The target was the ribonuclease P protein component from the Bacteroidota/Chlorobiota group.

Target sequence: MAALQEQALSGGGPRGTNRLPRAFRLRRQRLIRPLFDRSRTDVGTIAKGCVRLLYRIVPRCEVGVNVPVQVGFSAGRQARRAVVRNRIRRLLRETYRLHQHPLVALFRNRSDTLTLMILYRADPAAARECIRRDLPRALQRLTEQLKNTLLEG

Starting nanobody, numbered sequentially along the chain: QVQLQESGGGLVQAGGSLRLSCTASGRTDDIETMGWFRQAPGKEREFVATVELDNGITDYADSVKGRFTISRDNAKNTVYLQMNSLKPEDTAVYYCAASDLNVRDLEELFDYWGQGTQVTVSS

Modelled complex:
């Protein structure tokens, strides 16, 4: 049974609808704070244009839920108004949802979780065009990098 | 949408005390953390204090530890900042901030901000 067909046919939570429910959201300080610690050797970074990805692979027992990926979104430091910040976070989340599936598939049957923070790092006025261009490319690069590391190792 | 309204700022003499309040309204169910940042003239905005709303865990900037206390009243969707032993260097605009994440001092992860309230500490 093809993975795409299984995703389309099953009703098992967010992968079946492109939704991002609460269990798949990166929300805890203990999981978020390490991603911003530049002294750590277990945190990866990918930068593509206006977006930056921070990621770390964490045993599922430390995450506390049995999910393949937990993802968080940041509007960055340039946007000051909540309406603008919410729009940027929504654009990041919507774009991630449409392009998440190859990355999620890498971790579906593993004992660890990918923790991922997606940051916007540019002029708020450019966000829609820039996110739509750069985030899919960043996710593709991350997926290919992890696929080579995890499958070869 | 979440709106934050600060109150309680003003002028106070050094060594005095002041209590700030911040009330959240709107879609507050997803808010996990509330706190305070401040910006003095000519300086970047800096972390002051946060509280995680579900468990009451607090964090403070080193410059205010022992002098400032953050507390919460979840029934009123309100957090308070009790500021004691105030110094002229505490003079700043104080901003209430909120996040749907359990974060403490990472300003870029706070997406909801109040308009700010001025605190002036005279020597």
């Amino acid at each position: 049974m093809a993975a795409l067909q299984e995703q389309a046919l099953s009703g098992g939570g967010p992968r079946g609808t492109n939704r991002l429910p609460r269990a798949f959201r990166l929300r805890r300080q203990r999981l978020i704070r390490p991603l911003f610690d530049r002294s750590r050797t277990d945190v990866g970074t990918i930068a593509k244009g206006c977006v930056r990805l921070l990621y770390r692979i964490v045993p599922r027992c430390e995450v506390g839920v049995n999910v393949p990926v937990q993802v968080g979104f940041s509007a960055g430091r340039q946007a000051r108004r909540a309406v603008v910040r919410n729009r940027i976070r929504r654009l990041l989340r919507e774009t991630y949802r449409l392009h998440q599936h190859p990355l999620v598939a890498l971790f579906r049957n593993r004992s660890d979780t990918l923790t991922l923070m997606i940051l916007y790092r540019a002029d708020p006025a450019a966000a829609r065009e820039c996110i739509r261009r750069d985030l899919p490319r960043a996710l593709q690069r991350l997926t290919e990098q992890l696929k080579n590391t995890l499958l070869e190792g | 949408q979440v709106q934050l309204q600060e109150s309680g700022g003003g002028l106070v003499q050094a060594g005095g005390s002041l209590r700030l309040s911040c009330t959240a309204s709107g879609r507050t169910d997803d808010i996990e953390t509330m706190g305070w940042f401040r910006q003095a003239p000519g300086k970047e905005r800096e972390f002051v204090a946060t509280v995680e709303l579900d468990n009451g865990i607090t964090d403070y900037a080193d410059s205010v530890k022992g002098r400032f206390t953050i507390s919460r009243d979840n029934a009123k969707n309100t957090v308070y900042l009790q500021m004691n032993s105030l110094k002229p260097e505490d003079t700043a605009v104080y901003y209430c901030a909120a996040s749907d994440l359990n974060v403490r001092d990472l300003e870029e992860l706070f997406d909801y901000w109040g308009q700010g309230t001025q605190v002036t500490v005279s020597s």

All structures and effects on binding were computed predictions, and none was measured.

The first variant, L106A, shortened a leucine in the binder's CDR3 loop that lay against target F36. It ranked worse than the starting design, which remained the current lead. No reliable binding pose emerged, perhaps because alanine was too small to cover the aromatic ring.

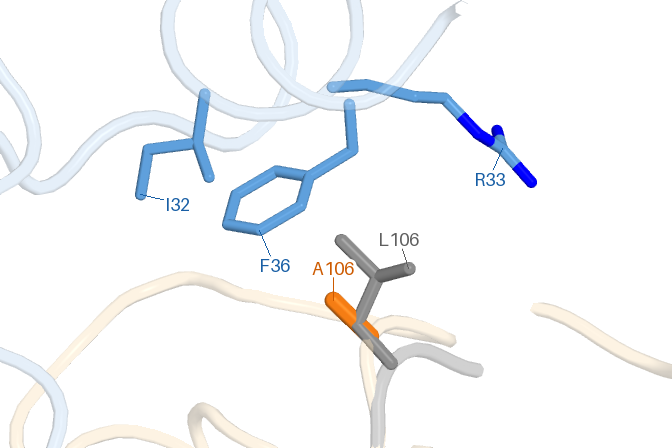
L106A beside target I32, R33 and F36, with the old side chain in gray, the new one in orange and target residues in blue. In every panel, a dashed line is a polar contact in that particular model; the discussion ignores those that don't recur across predictions.

E108S replaced a CDR3 glutamate that rested on target F36, formed salt bridges with R77 and R121, and made backbone hydrogen bonds to S74 and R85. The variant was inferior by the score and could not be placed with confidence. Serine probably lacked both the reach and the charge to engage the arginines.

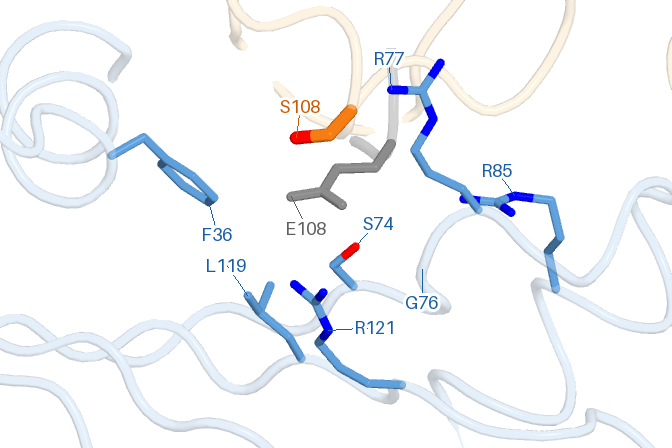
E108S among target F36, S74, R77, R85 and R121.

D105W exchanged a CDR3 aspartate, paired with target R33, for tryptophan. This was expected to be a weaker binder. Its pose was uncertain, and either the lost salt bridge or the added bulk could have been responsible.

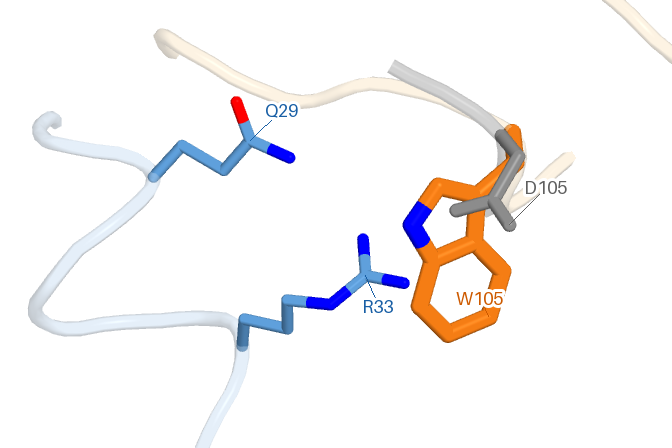
D105W with target Q29 and R33.

In CDR2, E52Q neutralized a glutamate that only grazed target Q29. The variant ranked worse and had no dependable pose. So marginal a contact did not explain the result.

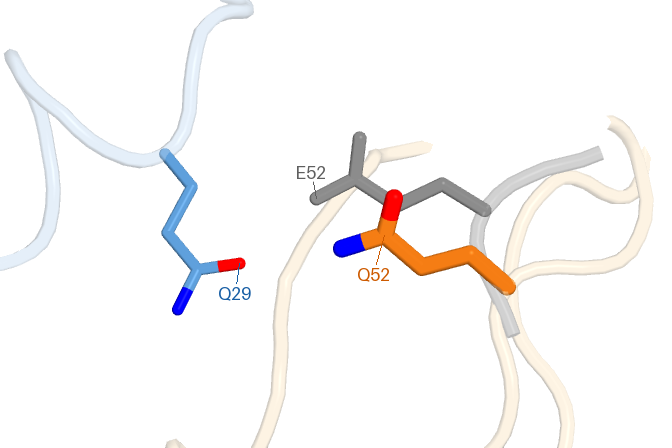
E52Q near target Q29.

Y112H altered a CDR3 tyrosine that leaned on target A82 and N86 and hydrogen-bonded to R89. By the score it was inferior to the current lead. The new contacts were unresolved, but the smaller histidine ring may have covered this target helix less well.

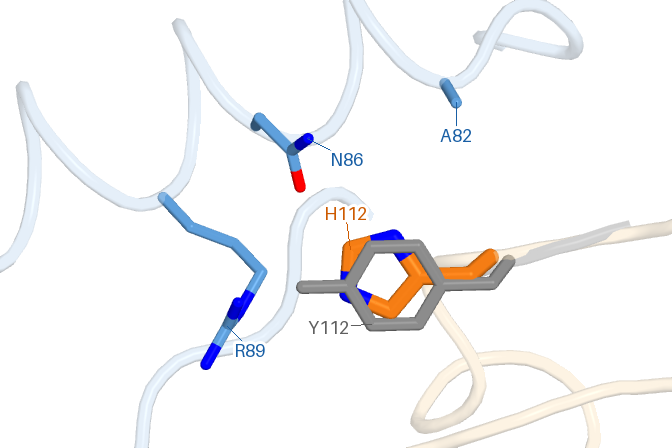
Y112H alongside target A82, N86 and R89.

D111P changed the neighboring aspartate, which formed salt bridges with target R85 and R89 and also pressed against R89. Weaker binding was predicted, with no clear pose. Proline could not balance either positive charge, and its ring may also have constrained the loop.

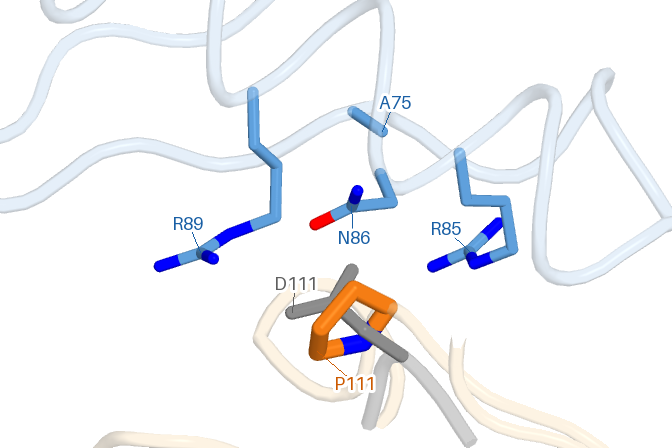
D111P with target A75, R85, N86 and R89.

In CDR1, E32V substituted valine for a glutamate that bridged target R22 and R27. It ranked worse, and its position on the target was uncertain. A short nonpolar side chain was presumably a poor partner for two arginines.

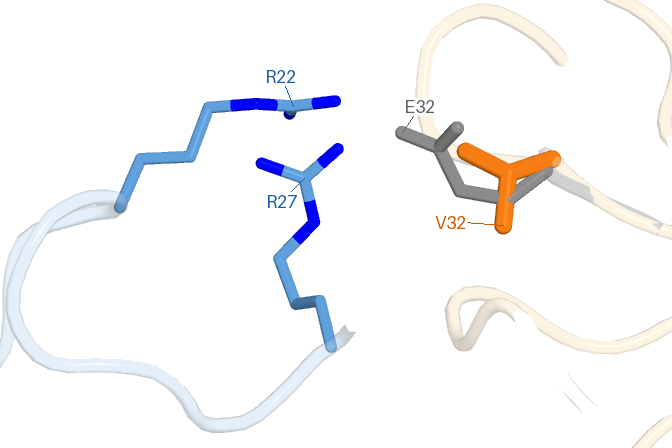
E32V laid onto the earlier design's pose, near target R22 and R27.

F110I concerned a CDR3 phenylalanine whose contact with target R85 was a backbone hydrogen bond. The variant was inferior by the score and gave no trustworthy complex. A backbone contact did not readily account for this, although the branched isoleucine might have supported the loop's shape less well than an aromatic ring.

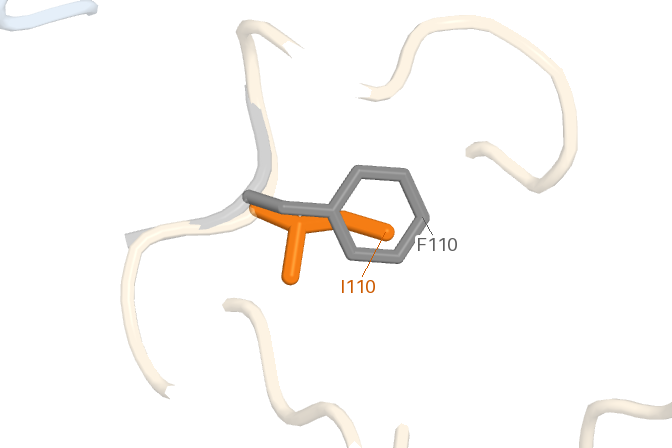
F110I, with no target residue close enough to be drawn.

L109I swapped a CDR3 leucine, nestled against target F36 and M117, for its isomer. The result was expected to bind more weakly, and no pose was convincing. Since size and hydrophobicity hardly changed, this patch appeared sensitive to where the side chain branched.

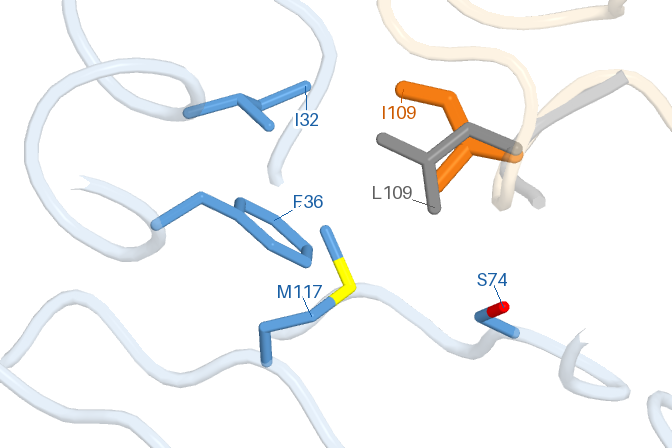
L109I among target I32, F36, S74 and M117.

D111F put phenylalanine in place of the aspartate paired with target R85 and R89. It ranked worse, again without a reliable pose. Proline and phenylalanine differ greatly in shape, so the loss of negative charge was the simplest shared explanation.

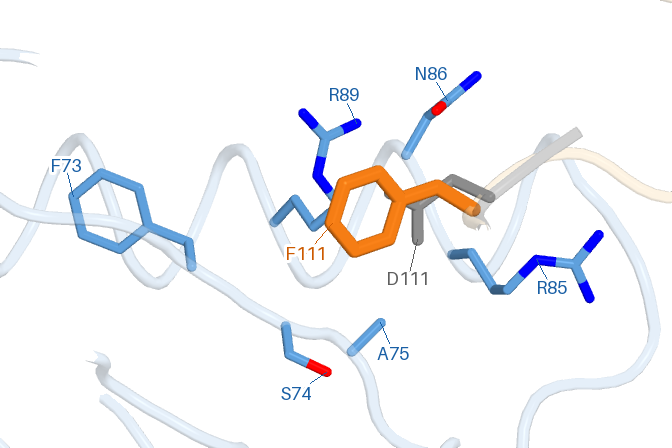
D111F with target F73, S74, R85 and R89.

R104Y replaced a CDR3 arginine that lay along target Q29 and made a backbone hydrogen bond to it. The variant was inferior by the score, leaving the starting design as the current lead. Its contacts could not be established, but a rigid ring may have fitted beside Q29 less easily than flexible arginine.

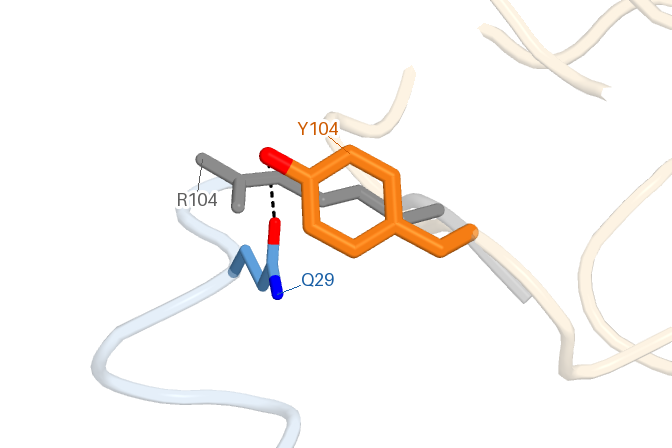
R104Y next to target Q29.

D54G/N102I/F110Y combined three mutations. Binder D54, in CDR2, had no consistent target contact. Binder N102 rested on target R28 and made main-chain hydrogen bonds with R27 and Q29, while binder F110 had its backbone bond to target R85. The variant ranked about level with the current lead and was not kept.

G54 likewise found no regular partner, I102 retained the main-chain bonds without the packing on R28, and Y110 only brushed R85. Binder Y112 also lost its hydrogen bond to target R89. The backbone pairing at position 102 thus seemed to tolerate a different side chain, though individual gains and losses could have cancelled.

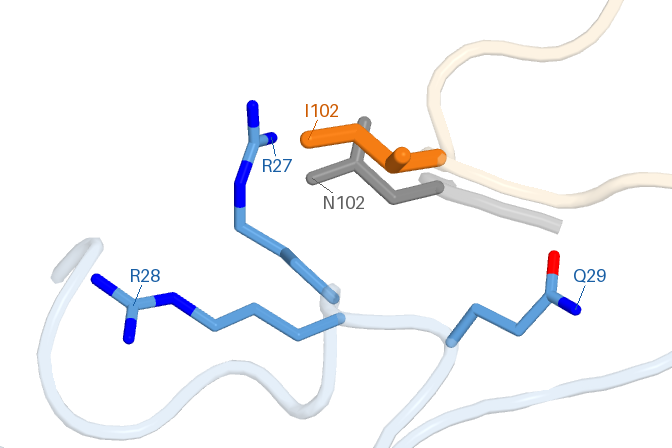
N102I, from the triple variant, with target R27, R28 and Q29.

N102E placed an acid at that same CDR3 position, where asparagine had touched target R28 and paired with the backbone of R27 and Q29. It ranked far better and became the current lead.

E102 preserved those contacts, added packing against target Q29 and formed a salt bridge with R28. Elsewhere, binder E108 settled against target R77, while binder V103 drew away from target I32. The likely advantage was a negative charge held beside an arginine-rich loop by backbone bonds that were already in place.

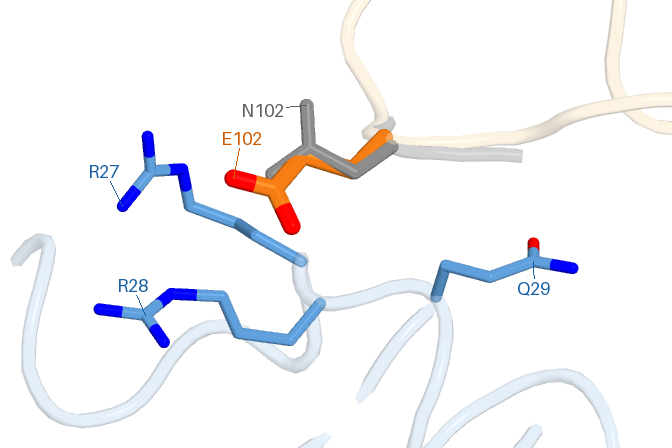
N102E beside target R27, R28 and Q29.

On that background, V103I added one carbon to a CDR3 valine that now made only glancing contact with target Q29 and I32. The variant was superior by the score and was carried forward.

I103 packed against target I32, suggesting that the longer side chain closed a small hydrophobic gap. Target S74 also gained a hydrogen bond from binder E108 and packing from binder L109, although binder E102 no longer rested on target Q29.

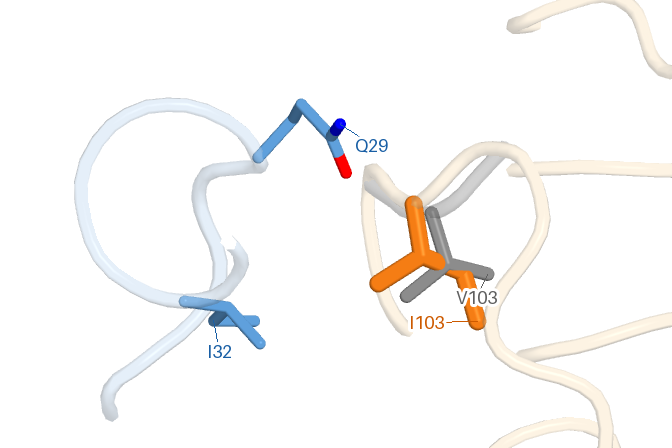
V103I with target Q29 and I32.

L106W enlarged the leucine that, in the current lead, sat against target R33 and F36. It was expected to be a far weaker binder and was set aside. No credible pose was found. Taken with L106A, this suggested a site suited to a medium-sized side chain, with too little room for tryptophan.

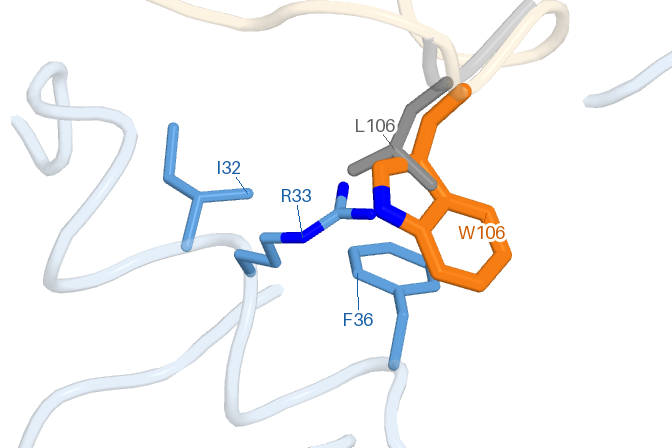
L106W near target I32, R33 and F36.

E32D/E52R/L106I changed one residue in each CDR. In the current lead, binder E32 formed a salt bridge with target R27, E52 skimmed target Q29, and L106 lay against target R33 and F36. The combination ranked better and took over as the current lead.

D32 kept the salt bridge, R52 still scarcely reached Q29, and I106 packed against F36 alone. Binder R104 lost its packing against target Q29. Retaining an acid at 32 and a medium hydrophobic residue at 106 plausibly made those mutations acceptable, but the contacts did not explain the gain, and no single mutation could be credited.

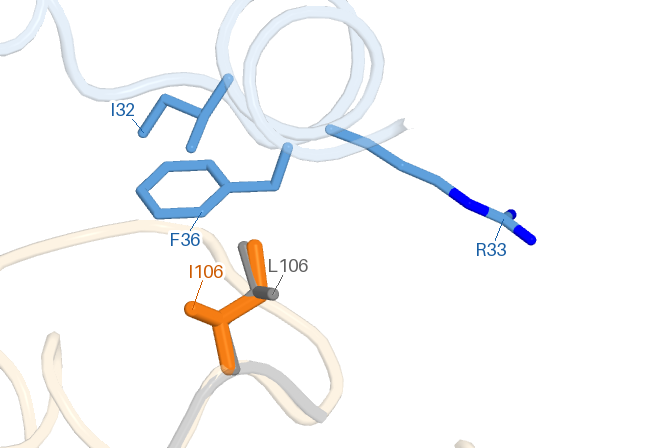
L106I, from the triple variant, with target I32, R33 and F36.

The best design overall carried E32D/E52R/N102E/V103I/L106I. It ranked far better than the starting nanobody, and its interface was predicted with confidence.

Final sequence: QVQLQESGGGLVQAGGSLRLSCTASGRTDDIDTMGWFRQAPGKEREFVATVRLDNGITDYADSVKGRFTISRDNAKNTVYLQMNSLKPEDTAVYYCAASDLEIRDIEELFDYWGQGTQVTVSS

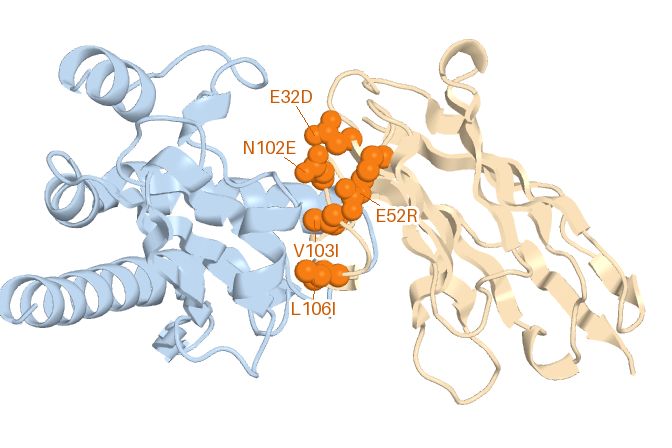
The final complex, with the target in pale blue, the binder in pale orange and side chains that differ from the start as orange spheres.

Against this target, the predictions favored an acidic CDR3 with closely fitted hydrophobic residues. In the final model, binder D100 paired with target R89, E107 with R77, E108 with R121, and D111 with R85 and R89, while D32 in CDR1 paired with target R27. Glutamate was strongly favored at binder position 102, where the backbone bonded to target R27 and Q29. Its salt bridge with R28 was absent from the final model, so general charge complementarity may have mattered more than that one pair.

For packing, the predictions favored isoleucine at binder position 103 against target I32, leucine or isoleucine at 106 against F36, and leucine at 109 against F36, S74 and M117. They also supported keeping binder R104, Y112 and an aromatic residue at 110. They disfavored removing the acids at binder positions 32, 105, 108 and 111, shifting the branch point at 109, and making 106 either very small or very large. At position 52, glutamine was disfavored while arginine was accepted in combination, which left no simple rule of charge there.